The target was an FHA domain-containing protein from Phycisphaerae, and the sequence used may cover only one domain of it. FHA domains are best known for recognizing phosphothreonine-containing peptides.

Target sequence: MSYWLVMKTADAGERPFPISKERTVIGRGPRSDLRIAMPTVAQRHCELILRKDELQLTDLGSDEGTLRNGHRVEHAKLGHSDQLTVGPITFEVRVTRESPGALPELKTGRKASPDPTP

The binder was a nanobody, a single antibody domain that reaches its target mainly through three loops, CDR1, CDR2 and CDR3. Residues of both proteins are numbered sequentially along the chains shown, not by an antibody scheme.

Starting binder: QVQLQESGGGLVQAGGSLRLSCAASGSISSNNITGWYRQAPGKEREFVAGIDTDGSTNYADSVKGRFTISRDNAKNTVYLQMNSLKPEDTAVYYCAVNQQGILLWPGDSEEWYDYWGQGTQVTVSS

Predicted structure:
Amino acid sequence: MSYWLVMKTADAGERPFPISKERTVIGRGPRSDLRIAMPTVAQRHCELILRKDELQLTDLGSDEGTLRNGHRVEHAKLGHSDQLTVGPITFEVRVTRESPGALPELKTGRKASPDPTP
Amino acid sequence: QVQLQESGGGLVQAGGSLRLSCAASGSISSNNITGWYRQAPGKEREFVAGIDTDGSTNYADSVKGRFTISRDNAKNTVYLQMNSLKPEDTAVYYCAVNQQGILLWPGDSEEWYDYWGQGTQVTVSS
């Protein structure tokens, strides 16, 4: 299983961020793995823990909170098509299988499509 | 649209210093990340240094301690102070902007940057 956070851009484009580490810290600070350089994002805002077959989200004490599908959470599991909001940024979680035909929207790498995984 | 203009390149003797400027115009984001890249003849373009609007910086190992990146947010200008220059620093230097302010660390991949300047030549003679 491969996990991605896909960010929508203003141009109706997408930018994918692969989640390949066991632990990914999301925040504004320089020690964050996914850095969001925006003032409403905490230095260490939330983290993702990648277990074998699940992605776990934990808020790290942010003032604005971490949203899953529009709802504030302290801890949650993230699945395919869930939305993760950190500050003003919303990511779509995408889960793909490791097979030759399973990653159509990641084949270019330059500009992620907003389309869901087929 | 963002336009980037590098300046301050030139010819300098080894051990000398240069200061590069990258002036941004247009609709630049208040949360941008700005980086400097360089490309020597026959080589791939490589990351040199980056800075966000909060002043947090990162550097390639090859330039740490010699180069300093800084910014003037009021002028939308980023600077690269290059000290103790070596012939291996000879390259075309480009500034680039990540408009969203979002990237995976270490942030040295060109794909994270949306706008690029035309480049300024730095030549360090031995």

The starting nanobody sat on a surface with two characters. One part was nonpolar: the target's M7, F17, I36, M38 and I89, with P18 and L34 close by. The other was strongly basic, with R15, R28 and R35. CDR3 covered most of the nonpolar part, and its residues G101, L103 and W105 paired backbone to backbone with the target's A37, R35 and D33. From CDR2, D52 and D54 formed salt bridges with R35 and R28. CDR1 added N31 against M38 and I33 against A37.

All structures here were modelled, and every verdict on binding is a prediction resting on a computed score for the modelled interface; nothing was measured.

### Trial 1: L104I

The starting design was the first incumbent. Under L104I, binding to the target was predicted to be worse, so the incumbent stayed. L104 is in CDR3, where it packed against the target's F17, P18 and L34. The mutant's model gave no reliable placement on the target, so its own contacts could not be read. Isoleucine is as large and as nonpolar as leucine but branches closer to the backbone, so the likely problem was shape.

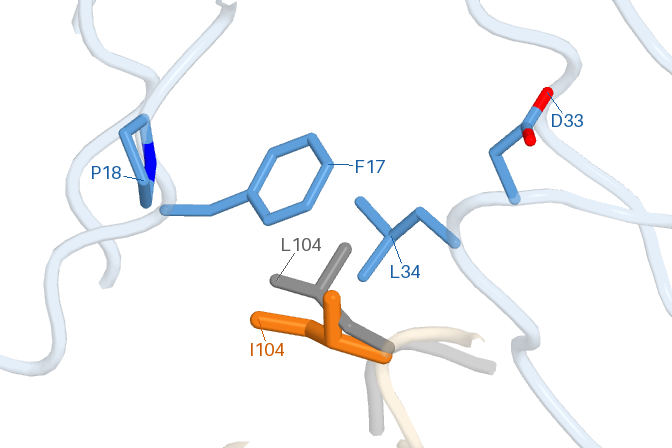
L104I in close-up, with the old side chain gray, the new one orange and the target's F17, P18, D33 and L34 blue. Here and below, any dashes link polar atoms that lie close in one sampled model; the text goes by what most predictions agree on, which may be fewer bonds.

### Trial 2: N31E

The binder with N31E was predicted to underperform the incumbent by a wide margin, and the incumbent was kept. N31, in CDR1, had rested against the target's M38. The mutant could not be docked with confidence, leaving no new contact to compare. A plausible reason is that glutamate brought a full negative charge to a spot where its neighbor was a nonpolar methionine. The target's arginines could favor an acid elsewhere, but none was in contact with N31.

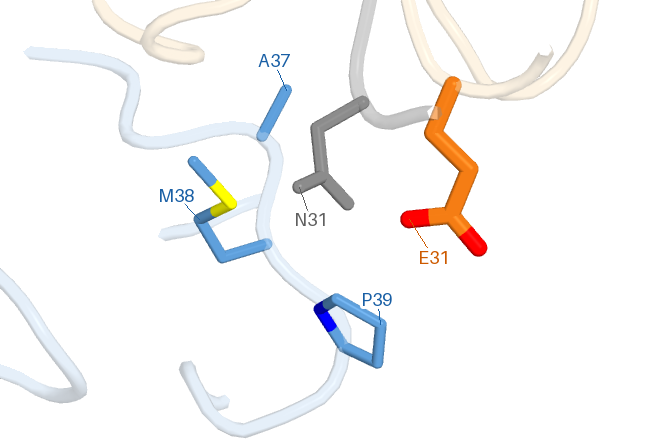
The N31E mutation beside the target's A37, M38 and P39.

### Trial 3: I102F

Looking at I102F, the predicted binding verdict was strongly unfavorable, and the incumbent did not change. I102, near the middle of CDR3, had the broadest nonpolar contact in the design, touching the target's M7, F17, I36, M38 and I89. With phenylalanine there, the model no longer settled on a trustworthy pose. Phenylalanine is also nonpolar, so lost greasiness is an unlikely cause; its larger, rigid ring was probably too big for a space that isoleucine already filled.

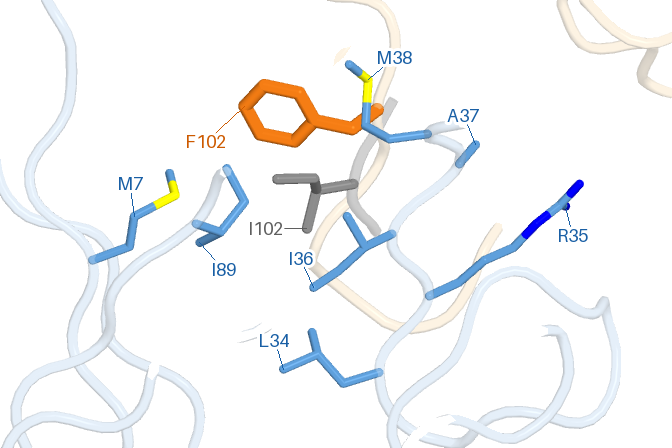
I102F in close-up with the target's M7, L34, R35, I36, A37, M38 and I89.

### Trial 4: Q100I

For the Q100I mutant, the interface with the target was predicted to bind better, and this mutant became the incumbent. Q100, in CDR3, had made only glancing contact with the target's M7, R15 and M38. I100 packed properly against M7 and R15. Elsewhere in the loop, the backbone of E111 gained a hydrogen bond to the target's R110. The gain probably came from replacing a polar side chain with a nonpolar one beside M7, though the new bond at E111 may have contributed.

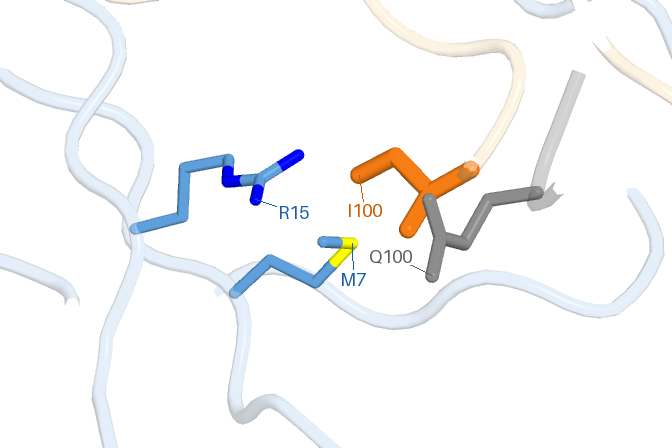
Q100I in close-up with the target's M7 and R15.

### Trial 5: D114Y

Under D114Y, the interface with the target was predicted to become much weaker, and the Q100I design remained the incumbent. D114 lies late in CDR3, and in the incumbent it formed salt bridges with two target arginines, R15 and R110. The mutant yielded no dependable pose. Tyrosine is uncharged and cannot replace those salt bridges, which is the likeliest reason for the loss.

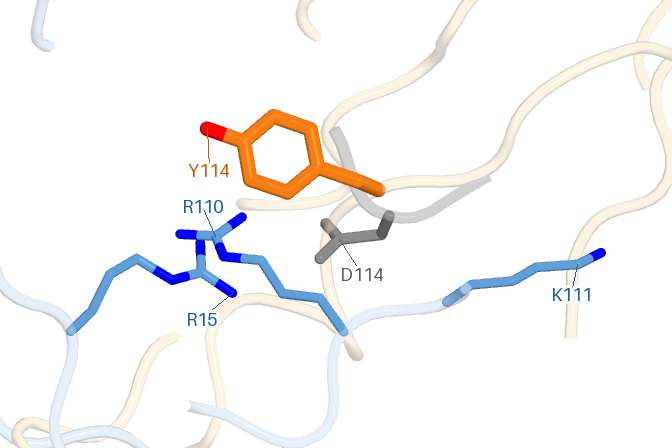
D114Y laid onto the earlier design's pose, with the target's R15, R110 and K111.

### Trial 6: I33T

Under I33T, binding to the target was predicted to be far worse, and the incumbent was retained. I33, in CDR1, packed against the target's R35 and A37. Once it was threonine, the modelled complex lost its definition and no contact could be assigned. Threonine is smaller than isoleucine and carries a hydroxyl, so it probably gave up nonpolar contact at this position.

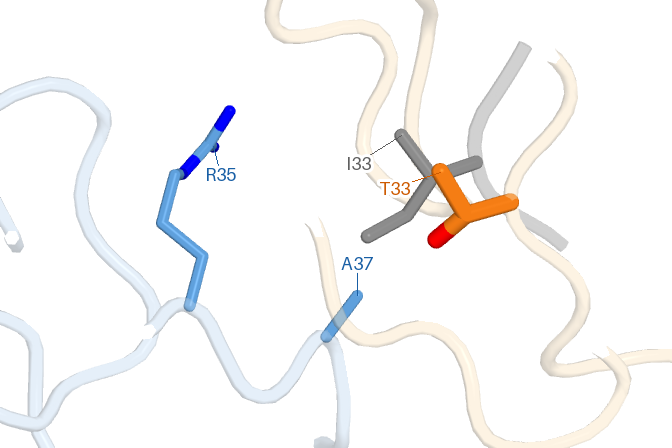
The I33T mutation with the target's R35 and A37.

### Trial 7: G101W

The binder with G101W was predicted to fall far short of the incumbent, which stayed in place. G101 has no side chain; its contribution in CDR3 was a backbone-to-backbone hydrogen bond with the target's A37. The model of the mutant offered no convincing arrangement. Tryptophan is the largest side chain, and there was probably no room for it where the two backbones ran this close.

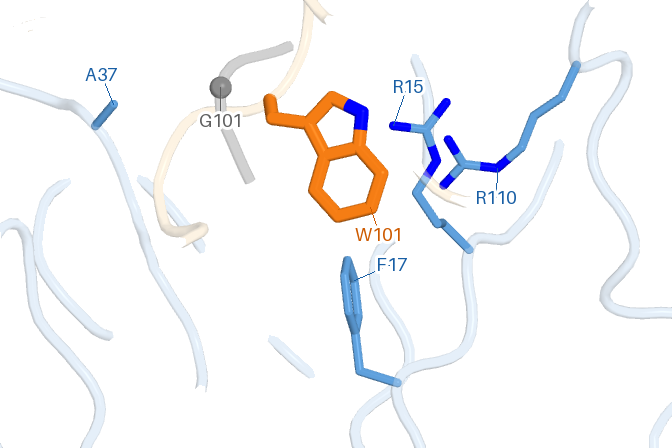
G101W laid onto the earlier design's pose, with the target's R15, F17, A37 and R110.

### Trial 8: I102T

Looking at I102T, the predicted binding verdict was again strongly unfavorable, and the incumbent held. I102 still sat among the target's M7, F17, I36, M38 and I89, as it had when phenylalanine was tried. The threonine mutant also lacked a pose that could be trusted. Here the likely fault was polarity: a hydroxyl was placed among mostly nonpolar side chains, with less nonpolar surface to cover them.

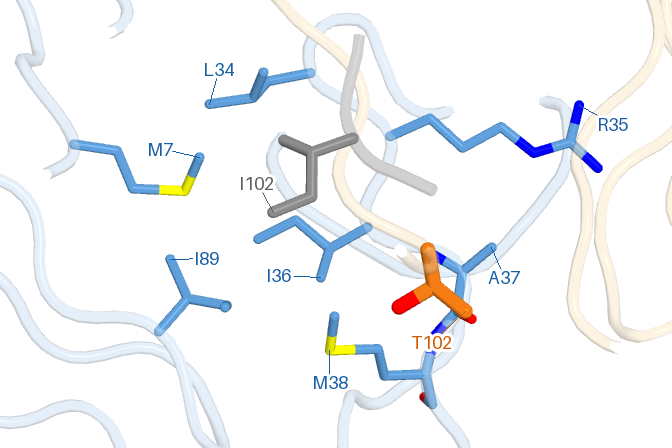
I102T laid onto the earlier design's pose, with the target's M7, L34, R35, I36, A37, M38 and I89.

### Trial 9: W112I

For the W112I mutant, the interface with the target was predicted to bind far worse, and the incumbent was unchanged. W112, toward the end of CDR3, covered a strip of the target made up of R15, P16, F17 and P18. No firm placement emerged for the mutant. Isoleucine is nonpolar but much smaller and not aromatic, so it probably could not cover the same strip.

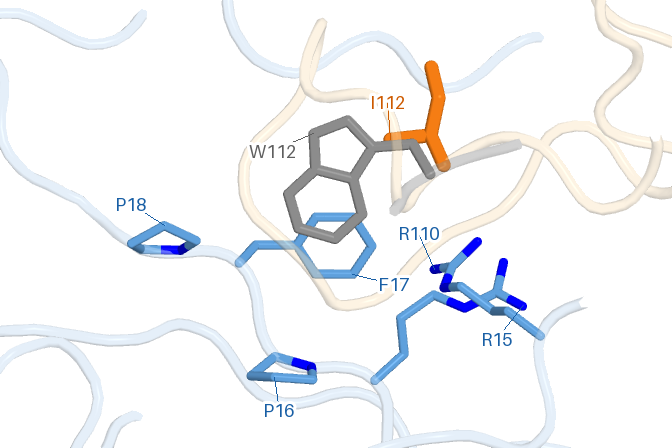
W112I laid onto the earlier design's pose, with the target's R15, P16, F17, P18 and R110.

### Trial 10: L104V

Under L104V, the interface with the target was predicted to become much weaker, and the Q100I design was still the incumbent. L104 packed on the target's F17, P18 and L34, as before. The valine mutant, like the isoleucine one, could not be placed with confidence. Valine shares isoleucine's branching near the backbone and is also shorter than leucine, so the result fits a position that depends on leucine's shape as well as its nonpolar character.

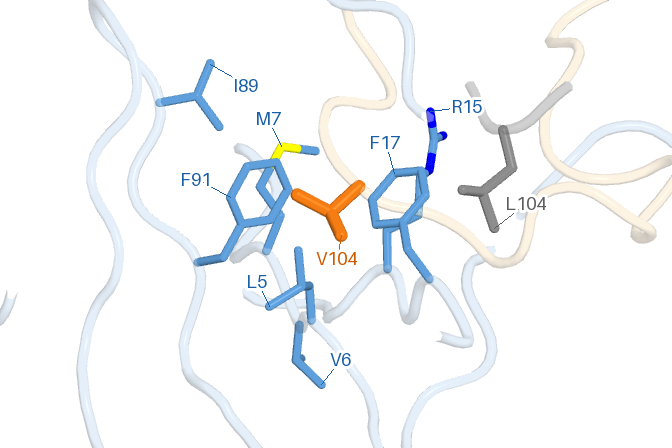
L104V laid onto the earlier design's pose, with the target's L5, V6, M7, R15, F17, I89 and F91.

### Trial 11: P106D

Under P106D, binding to the target was predicted to be far better, and the mutant, which also carried Q100I, became the incumbent. P106, in CDR3, had no consistent contact with the target. D106 came only slightly closer, brushing the target's K21, while the E111 backbone hydrogen bond to R110 disappeared. Opposite charges on D106 and K21 may have helped, but so faint a contact does not account for a gain this large.

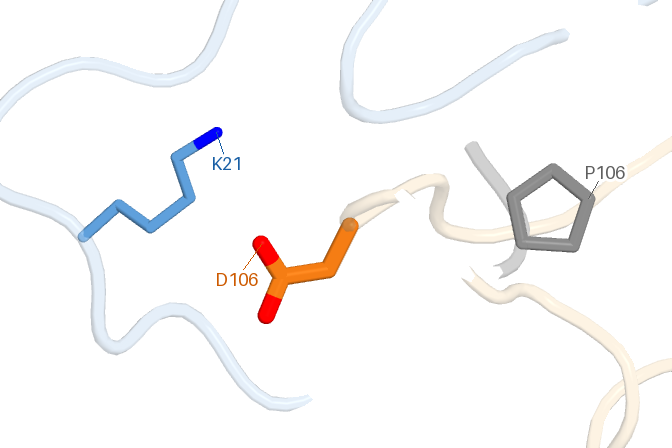
P106D with the old binder laid onto the new pose, and the target's K21.

### Trial 12: T57A

The binder with T57A was predicted to outbind the incumbent, and it took over that role, now carrying Q100I, P106D and T57A. T57, in CDR2, had grazed the target's P30, and A57 did no more than that. The visible change was next door, where the backbone of S56 gained a hydrogen bond to the target's R35. That bond may explain the improvement, but the contacts do not show why removing the threonine side chain would produce it.

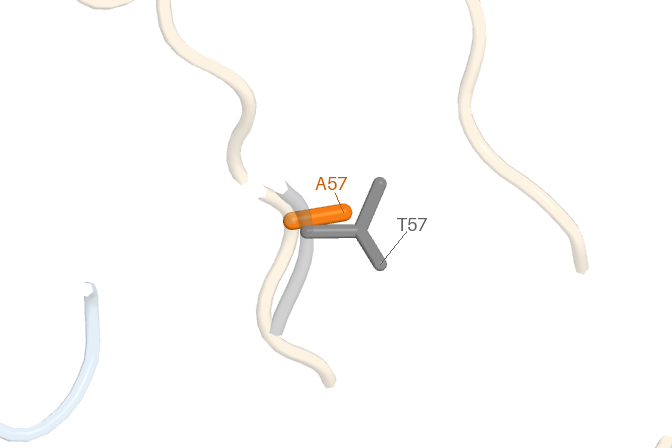
T57A in close-up, with no target residue near enough to be drawn.

### Trial 13: W105R

Looking at W105R, the predicted binding verdict was unfavorable, and the incumbent stayed. W105, in CDR3, packed on the target's D33 and paired with it backbone to backbone. R105 kept that pairing, packed on R31 and D33, and its side chain formed hydrogen bonds to the backbone of P30, R31 and S32. In CDR2, N58 lost its packing on P30. The longer list of contacts does not explain the loss; one possibility is repulsion between R105 and the target's R31, both positively charged.

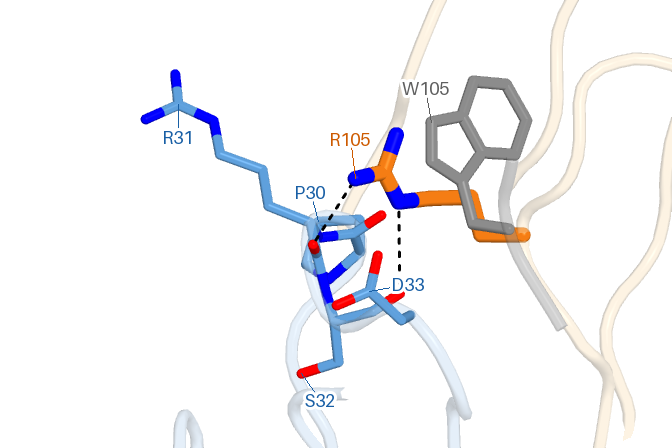
The W105R mutation with the target's P30, R31, S32 and D33.

### Trial 14: L104S

For the L104S mutant, the interface with the target was predicted to bind far worse, and the incumbent was kept. L104 packed on the target's P18 and L34. S104 gave up that packing for a side-chain hydrogen bond to the backbone of D33. Other contacts vanished too: N31 on M38, the R45 side-chain hydrogen bond to the backbone of P114, and the salt bridge between D54 and R28. Serine is small and polar, so one hydrogen bond probably could not make up for the lost nonpolar packing.

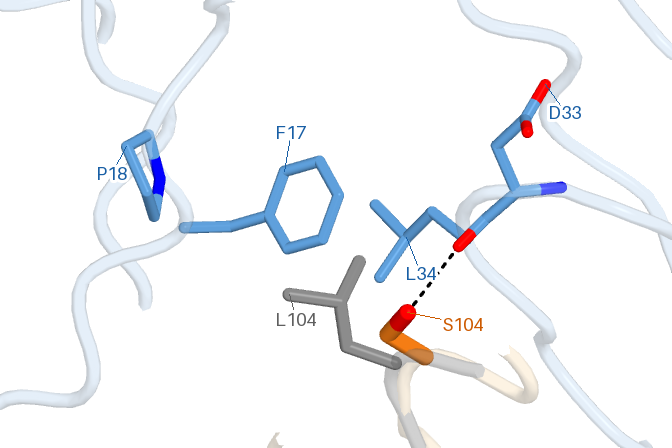
L104S in close-up with the target's F17, P18, D33 and L34.

### Trial 15: I102V

Under I102V, the interface with the target was predicted to become neither stronger nor weaker, so the incumbent was not replaced. V102 kept I102's packing on the target's M7, F17, I36 and I89 but lost M38, while the neighboring I100 gained contact with M7. Valine is only slightly smaller than isoleucine and equally nonpolar, which probably explains why it was tolerated.

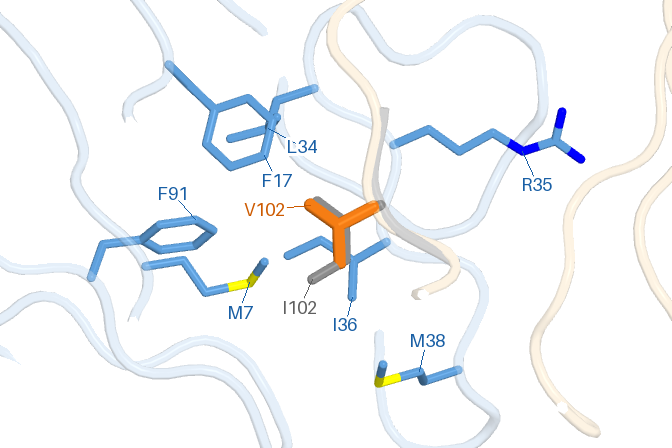
I102V in close-up with the target's M7, F17, L34, R35, I36, M38 and F91.

### The final design and what this target wants

The best design was the starting nanobody with Q100I, P106D and T57A, predicted to bind far better than the start.

Final binder: QVQLQESGGGLVQAGGSLRLSCAASGSISSNNITGWYRQAPGKEREFVAGIDTDGSANYADSVKGRFTISRDNAKNTVYLQMNSLKPEDTAVYYCAVNQIGILLWDGDSEEWYDYWGQGTQVTVSS

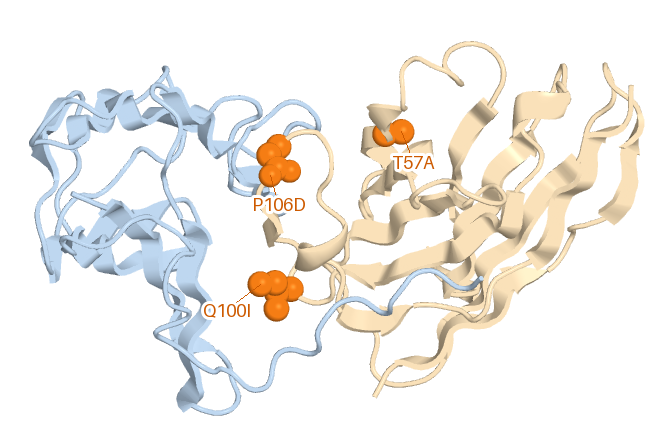
The whole final complex, target pale blue and binder pale orange, with the side chains that differ from the start as orange spheres.

The predictions favored a CDR3 that keeps the target's nonpolar patch covered with side chains of the right size. Position 102 wanted a medium-sized, purely nonpolar residue: isoleucine and valine were predicted equal, while phenylalanine and threonine were much worse. Position 104 wanted leucine specifically, since isoleucine, valine and serine all lost. Position 100 favored isoleucine over glutamine, and position 112 favored a broad aromatic over isoleucine. Glycine at 101 was best left alone, at least as far as tryptophan was concerned.

The target's arginines favored acids placed to meet them. Losing D114, which faced R15, was predicted to be very costly. D52 and D54, paired with R35 and R28, looked worth keeping for the same reason, though neither was mutated. An acid was no help at position 31, beside M38, and arginine at 105, close to R31, was predicted to be worse than tryptophan. In CDR1, position 33 favored isoleucine over threonine.

Two gains should be copied with more caution. Aspartate at 106 and alanine at 57 were each predicted to help, but neither side chain made more than faint contact, so their benefit is less well understood than that of the nonpolar core.